# Mutating an antibody Fv against a bacterial Dabb family protein

The target is a bacterial Dabb family protein, with this sequence: MVKHIVMFKLAEKNQENLSQAMAALNSLRGNIETLKSLELGTDFLSSERSYDIVLSALFEDREGLKIYASHKNHLPVVEKMRSLCSSSIVVDYETE

The site is a mostly helical surface, and the binder is an antibody Fv that starts as: VH: QVQLQESGPGLVKPSQTLSLTCSFSGFSLSDPDVVYGWIRQPSGKGLEWLAYIFHNDEKSYNPSLKSRLTISKDTSKNQVSLKITSVTAADTAVYFCARVHNLYFDYWGQGTLVTVSS VL: DIQMTQSTSSLSASVGDRVTITCRASQRVLIWFAWYQQKPGKAVKLLIYYADNLQSGVPSRFSGSGSGTDYTLTISSLQQEDFATYFCQQYFNSPTTFGQGTKLEIK

Co-folded model of the target and the binder:
Amino acid sequence: MVKHIVMFKLAEKNQENLSQAMAALNSLRGNIETLKSLELGTDFLSSERSYDIVLSALFEDREGLKIYASHKNHLPVVEKMRSLCSSSIVVDYETE
Amino acid sequence: QVQLQESGPGLVKPSQTLSLTCSFSGFSLSDPDVVYGWIRQPSGKGLEWLAYIFHNDEKSYNPSLKSRLTISKDTSKNQVSLKITSVTAADTAVYFCARVHNLYFDYWGQGTLVTVSS
Amino acid sequence: DIQMTQSTSSLSASVGDRVTITCRASQRVLIWFAWYQQKPGKAVKLLIYYADNLQSGVPSRFSGSGSGTDYTLTISSLQQEDFATYFCQQYFNSPTTFGQGTKLEIK
Repeated sequence: MVKHIVMFKLAEKNQENLSQAMAALNSLRGNIETLKSLELGTDFLSSERSYDIVLSALFEDREGLKIYASHKNHLPVVEKMRSLCSSSIVVDYETE
Repeated sequence: QVQLQESGPGLVKPSQTLSLTCSFSGFSLSDPDVVYGWIRQPSGKGLEWLAYIFHNDEKSYNPSLKSRLTISKDTSKNQVSLKITSVTAADTAVYFCARVHNLYFDYWGQGTLVTVSS
Repeated sequence: DIQMTQSTSSLSASVGDRVTITCRASQRVLIWFAWYQQKPGKAVKLLIYYADNLQSGVPSRFSGSGSGTDYTLTISSLQQEDFATYFCQQYFNSPTTFGQGTKLEIK
């Protein structure tokens, strides 16, 4: 299995922008065949090191992640998130 | 079952304040993703979004009306309210409250007609 | 603001017909697009979200398509209960905006 973890930081932190980001990320559910599971979370601590949103996605293998990255239903989400966020960081790793 | 019910004055005189209330039932208010909104429809015309109110009491208003709108909520009563100040005949419409999910409106009330007339 | 245009204000059809209703956005709204059904004296009903996702409880004869500026709602075999007014919505940018509606009438 392959896990794809992304953390997003909003350029302007408010509920409308958070809702736009979550709406974009939620559009991935059920729309990309290689996406085995998707977990989304919003940060509650708001510490100095905190980001605002976490995405945790699971794929069968590295090919599944590659298909997701270029998928027609993923590309609009990338565009929208880029317009809303000042930063994103990613870790991709293999798991059992 | 999700239910929304608008309550309004029916008739308001020009220059007065229009006050509306929406009562919600059939869903949990503990969900932090639930957003509430108001939409209106003048007779024979399209829909116009007025406002959102978020779980943390942040608000978003239609810029064309922002100076006259106030949205608020009372979570203990499962109610959302809208006020429009300085009303004119252009504010005559059916007013809907709605539950918002991912910024689309998944459940609506039946609407309440408000007429602005002298 | 993004303007939503439904070029047809009224459309006549018979039970059993395939009906297509169109909506055009003044700029790209991609998949942040929804369709609604309105009947007099009743609550508005969400039909389609994210341009082509069918809302729970909506009959499978309804479908949506589009991904840029041009969107369609299709009813594959019109039923008596489908005579209503249909509105499109964009929620790509604030303020969210609606089309003026297309009334579907019995021919």

Numbering runs sequentially along each chain, with no antibody scheme applied. Nothing here is measured; structures and outcomes are all computed predictions.

Initially, CDR-H2 sits against target Gln15 and Glu16, and CDR-H3 meets target Ser19, Gln20, Ala23 and Asn26. The light chain shares that stretch and also reaches target Pro76, Glu79 and Lys80.

## Heavy-chain N102Q + light-chain Y50L

The prediction places this pair below the starting design. Originally, heavy-chain Asn102 in CDR-H3 rests on target Ala23 and hydrogen-bonds to Asn26, while light-chain Tyr50 in CDR-L2 bonds to the target's Ala23 backbone and lies against Ser27. The variant docks differently: its glutamine only grazes another patch, and its leucine finds no lasting partner. Either mutation could be responsible.

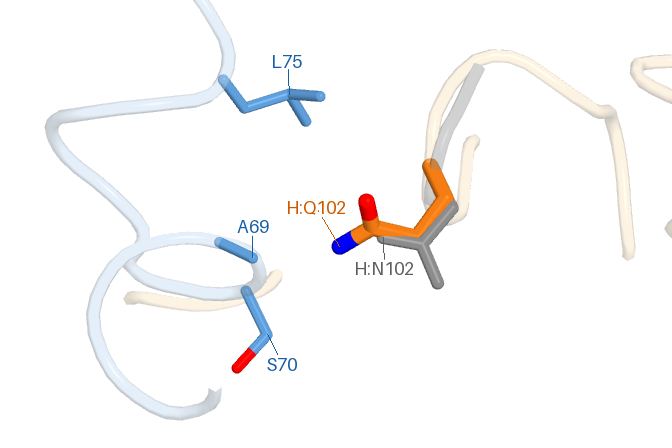
Heavy-chain N102Q near target Ala69, Ser70 and Leu75, with the old binder overlaid on the new pose (old side chain gray, new orange, target residues blue). Only one of the repeated predictions is pictured each time, with dashes for its possible hydrogen bonds; the text goes by what most predictions agree on, which may be fewer bonds.

## Heavy-chain F54T

Incorporating F54T is expected to reduce affinity. Heavy-chain Phe54 in CDR-H2 lies against target Gln15 and Glu16, and a short, branched threonine probably cannot cover their methylene groups as the ring does. The variant has no reliable pose to confirm this.

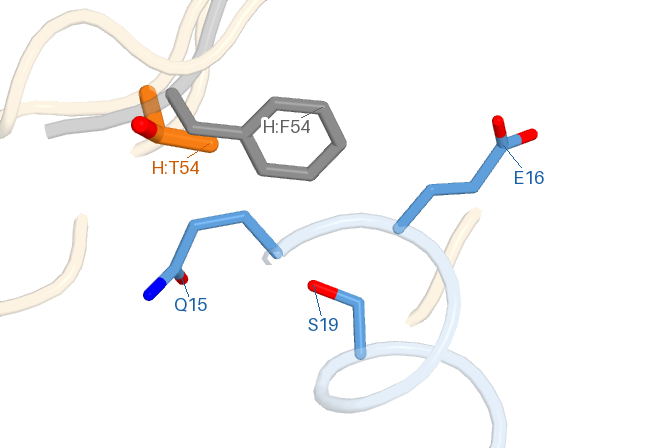
Heavy-chain F54T overlaid on the earlier pose, with target Gln15, Glu16 and Ser19.

## Heavy-chain F54N + light-chain I31G

Predicted binding by this variant trails the starting design by a wide margin. It gives up the same ring, along with light-chain Ile31 in CDR-L1, which only brushes target Ser27. Glycine might also loosen that loop, but the pose is uncertain and the effects cannot be separated.

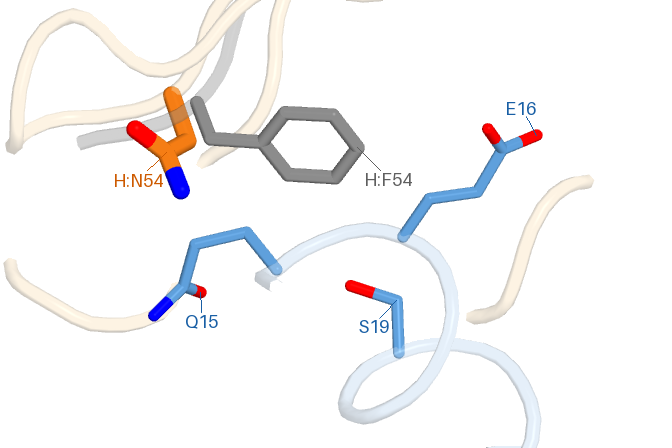
Heavy-chain F54N overlaid on the earlier pose, with target Gln15, Glu16 and Ser19.

## Heavy-chain E58N + light-chain S94E

Computed affinity after these mutations stands far below that of the starting design. Heavy-chain Glu58 in CDR-H2 rests on target Gln15 and bonds to its backbone, while light-chain Ser94 in CDR-L3 hydrogen-bonds to target Glu16. A glutamate replacing that serine could repel Glu16, though there is no trustworthy pose to check.

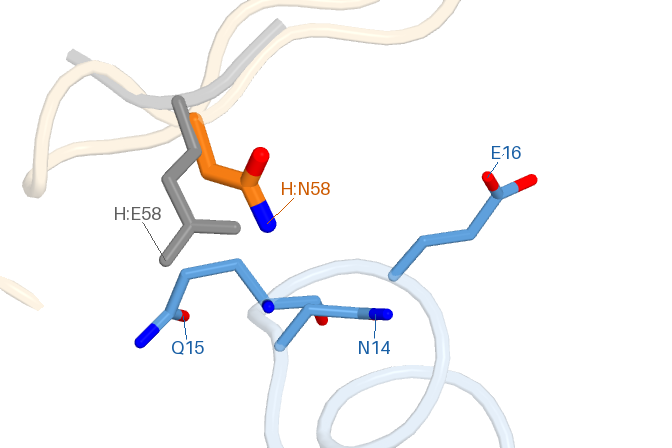
Heavy-chain E58N overlaid on the earlier pose, with target Asn14, Gln15 and Glu16.

## Heavy-chain F54M

F54M leaves predicted affinity greatly diminished, and the variant cannot be placed reliably. Methionine is hydrophobic but flexible, so the surface of target Gln15 and Glu16 may need the flat, rigid shape of phenylalanine.

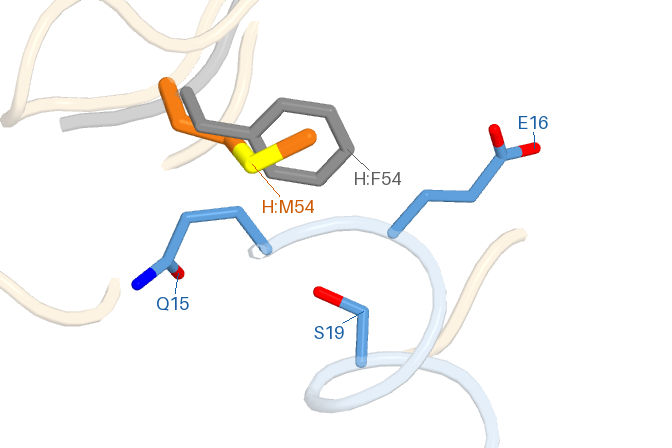
Heavy-chain F54M overlaid on the earlier pose, with target Gln15, Glu16 and Ser19.

## Light-chain L30G

In the L30G variant, modelled recognition is about equal to that of the starting design. This CDR-L1 position loses its contact with target Pro76, while heavy-chain Asn102 and light-chain Tyr50 gain packing around target Asn26, which may compensate. The leucine stays.

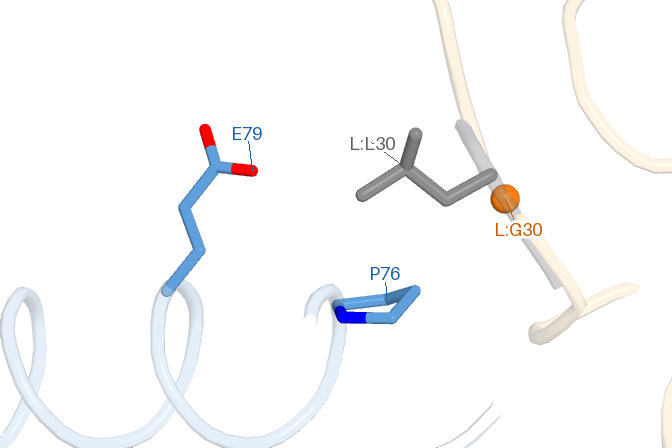
Light-chain L30G with target Pro76 and Glu79.

## Heavy-chain E58N + heavy-chain Y104F

The calculation puts this pair roughly level with the starting design. Heavy-chain Asn58 still touches and hydrogen-bonds to target Gln15, and position 104 in CDR-H3 makes no lasting contact with either side chain. Packing elsewhere is both gained and lost. Neither mutation is kept, but the result points to light-chain S94E as the likelier problem in the earlier pairing.

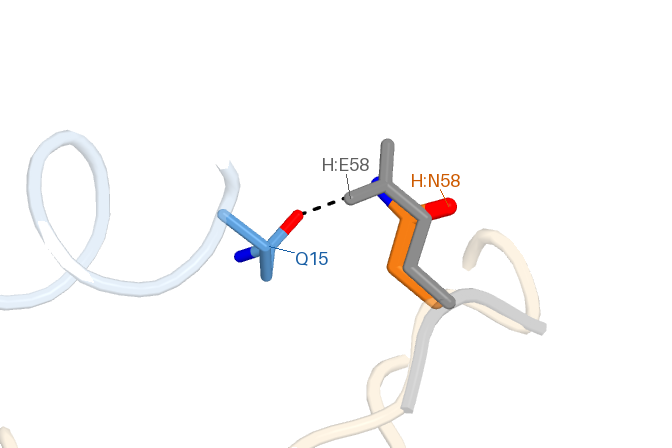
Heavy-chain E58N with target Gln15, the old binder overlaid on the new pose.

## Light-chain S94G

Introducing S94G is predicted to weaken binding. Glycine has no hydroxyl to offer target Glu16, and extra packing by heavy-chain Asn102 and light-chain Tyr50 apparently does not repay the lost hydrogen bond.

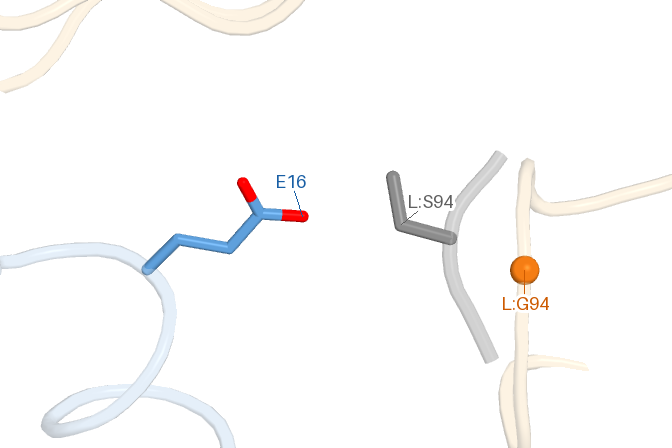
Light-chain S94G with target Glu16.

## Light-chain N53R

Modelled binding by the N53R variant surpasses that of the starting design. Light-chain Asn53 in CDR-L2 hardly reaches target Asn31, whereas arginine lies against both Ser27 and Asn31 and hydrogen-bonds to the Ser27 backbone. Its length probably brings a donor within range of that backbone. This variant becomes the best design so far.

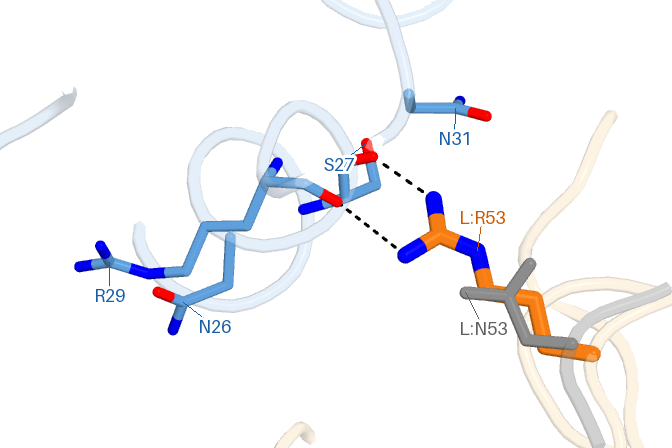
Light-chain N53R with target Asn26, Ser27, Arg29 and Asn31.

## Heavy-chain S60P

Expected affinity after S60P falls below that of the best design so far. Heavy-chain Ser60 in CDR-H2 hydrogen-bonds to target Glu16. Proline still touches that residue but cannot donate a bond, and it may also strain the backbone.

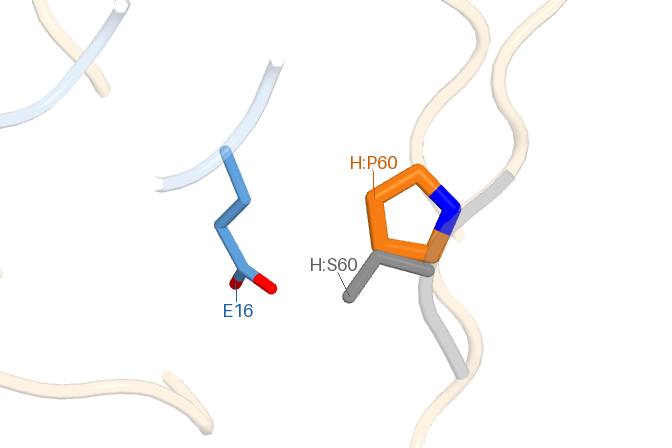
Heavy-chain S60P with target Glu16.

## Heavy-chain N56H

With N56H, computed affinity is diminished versus the best design so far. Heavy-chain Asn56 in CDR-H2 rests against target Gln15. Histidine does not hold that contact, and heavy-chain Phe54 also loses its packing on target Glu16, suggesting that the bulkier ring fits poorly.

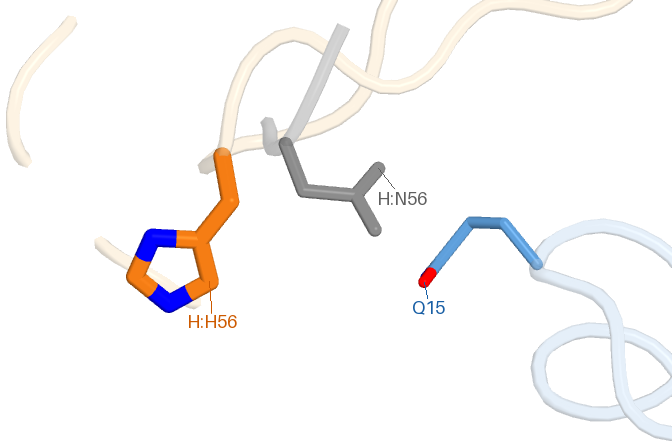
Heavy-chain N56H with target Gln15.

## Heavy-chain Y52F + heavy-chain H55N

In this variant, predicted recognition roughly matches the best design so far. Heavy-chain position 52 skims target Glu16 with or without its hydroxyl. Heavy-chain His55, initially hydrogen-bonded to target Gln15, by now only grazes it, and asparagine makes no stable contact. These CDR-H2 positions seem to have little to lose, and neither mutation is kept.

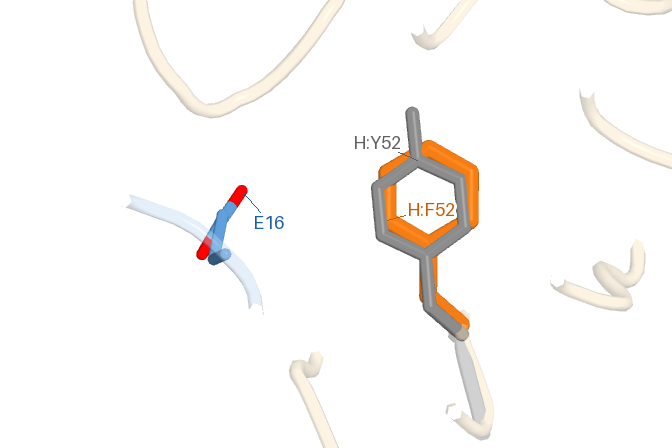
Heavy-chain Y52F with target Glu16.

## Heavy-chain N56D

The prediction ranks N56D about level with the best design so far. Aspartate, similar in size to asparagine, preserves the packing against target Gln15 and adds a hydrogen bond to it. The cost of stripping water from a charge may offset the added contacts. The asparagine stays.

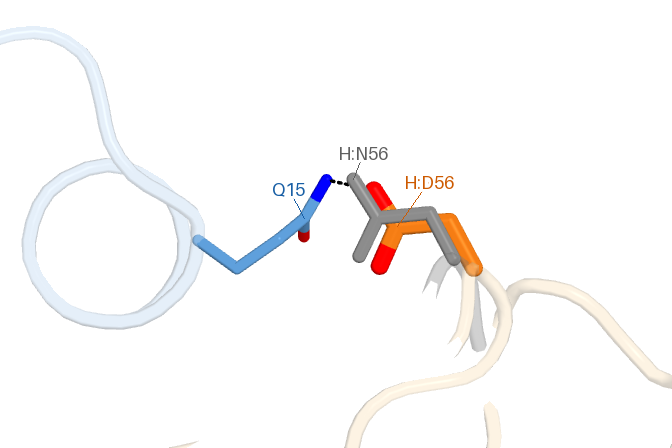
Heavy-chain N56D with target Gln15.

## Light-chain W32F + light-chain Y91A

Incorporating this pair is expected to boost affinity. Light-chain Trp32 in CDR-L1 contacts target Ala24, Pro76 and Lys80. Phenylalanine keeps Ala24 and Lys80, while light-chain Ile31 takes up Pro76. Light-chain position 91 in CDR-L3 has no persistent target contact before or after. Trimming two bulky residues may let the loops settle better, though neither mutation can be credited alone. Both carry forward.

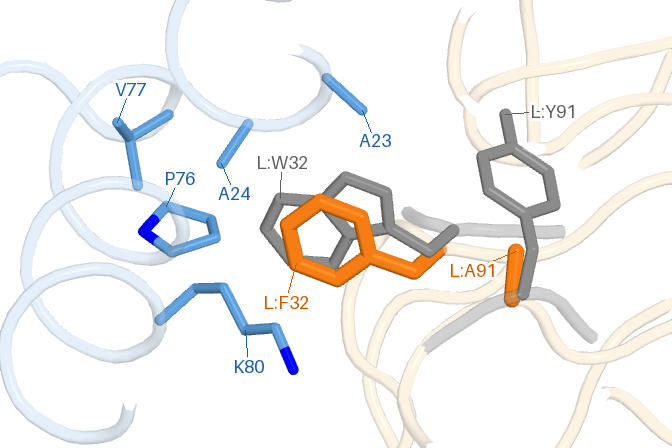
Light-chain W32F + Y91A with target Ala23, Ala24, Pro76, Val77 and Lys80.

## Heavy-chain V100R + light-chain N93K

Computed binding by this variant exceeds that of the best design so far. Heavy-chain Val100 in CDR-H3 has no regular target partner, but arginine forms a salt bridge with target Glu16 and a hydrogen bond to Ser19. Meanwhile, heavy-chain Ser60 and light-chain Ser94 lose their bonds to Glu16.

Light-chain Asn93 in CDR-L3 brushes target Gln20 and Lys80, and lysine holds neither. The salt bridge is a plausible explanation, but no variant isolates it. Both mutations are kept.

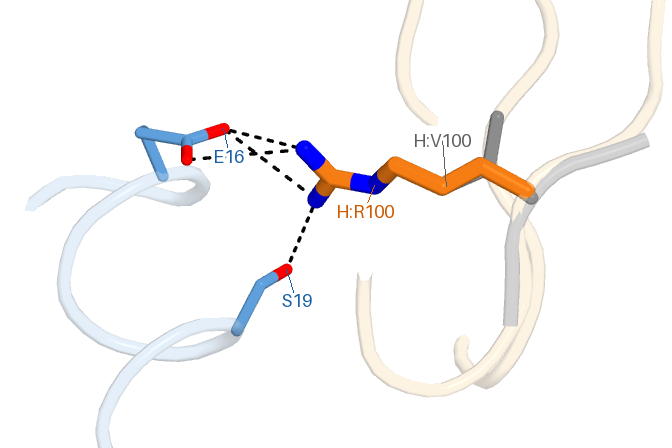
Heavy-chain V100R with target Glu16 and Ser19.

## Light-chain L30V

Predicted affinity after L30V stands below that of the best design so far. Light-chain Leu30 now touches target Pro76 and Glu79, and the shorter valine reaches only Pro76. Heavy-chain Asn102 also loses packing against target Asn26. Since glycine is tolerated in the starting design, the cost may reflect the changed surroundings or valine's branching near the backbone.

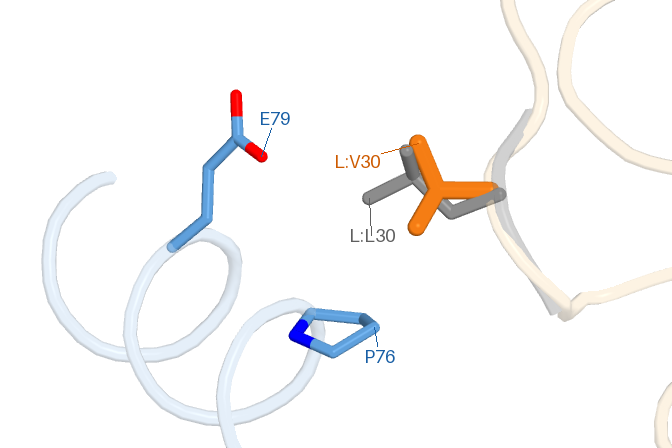
Light-chain L30V with target Pro76 and Glu79.

## The overall best design

The best design carries heavy-chain V100R and light-chain W32F + N53R + Y91A + N93K. It is predicted to bind far better than the start, with a confidently modelled interface.

Its sequence is: VH: QVQLQESGPGLVKPSQTLSLTCSFSGFSLSDPDVVYGWIRQPSGKGLEWLAYIFHNDEKSYNPSLKSRLTISKDTSKNQVSLKITSVTAADTAVYFCARRHNLYFDYWGQGTLVTVSS VL: DIQMTQSTSSLSASVGDRVTITCRASQRVLIFFAWYQQKPGKAVKLLIYYADRLQSGVPSRFSGSGSGTDYTLTISSLQQEDFATYFCQQAFKSPTTFGQGTKLEIK

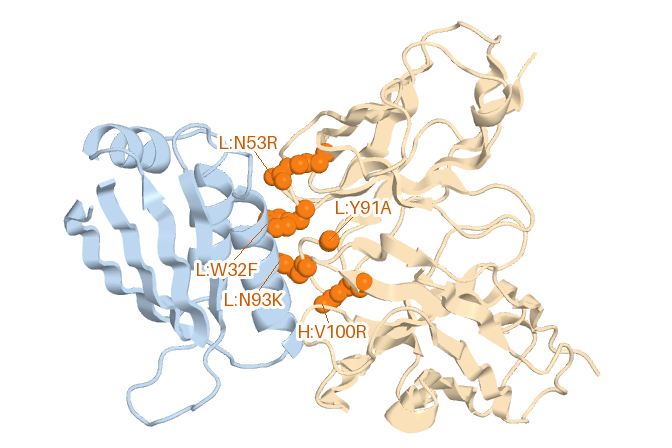
The whole final complex, with the target pale blue, the binder pale orange and side chains that differ from the start as orange spheres.

## What this target wants from a binder

Around target Gln15 and Glu16, the predictions favor an aromatic ring at heavy-chain 54, a compact asparagine or aspartate at 56, and a hydrogen-bonding side chain at 58. Target Glu16 suits donors or positive charge: serines at heavy-chain 60 and light-chain 94 initially, and heavy-chain Arg100 in the best design.

From target Ser19 to Asn31, the favored design uses heavy-chain Leu103 for packing, with heavy-chain Asn102 and light-chain Tyr50 and Arg53 supplying hydrogen bonds. Around target Pro76, Glu79 and Lys80, it uses hydrophobic light-chain Leu30, Ile31, Phe32 and Phe92, plus a salt bridge from light-chain Arg28.

The predictions argue against non-aromatic replacements at heavy-chain 54, histidine at 56 and proline at 60. On the light chain, they disfavor valine at 30, glycine at 94 and probably an acid there too. Combining heavy-chain N102Q with light-chain Y50L is also disfavored.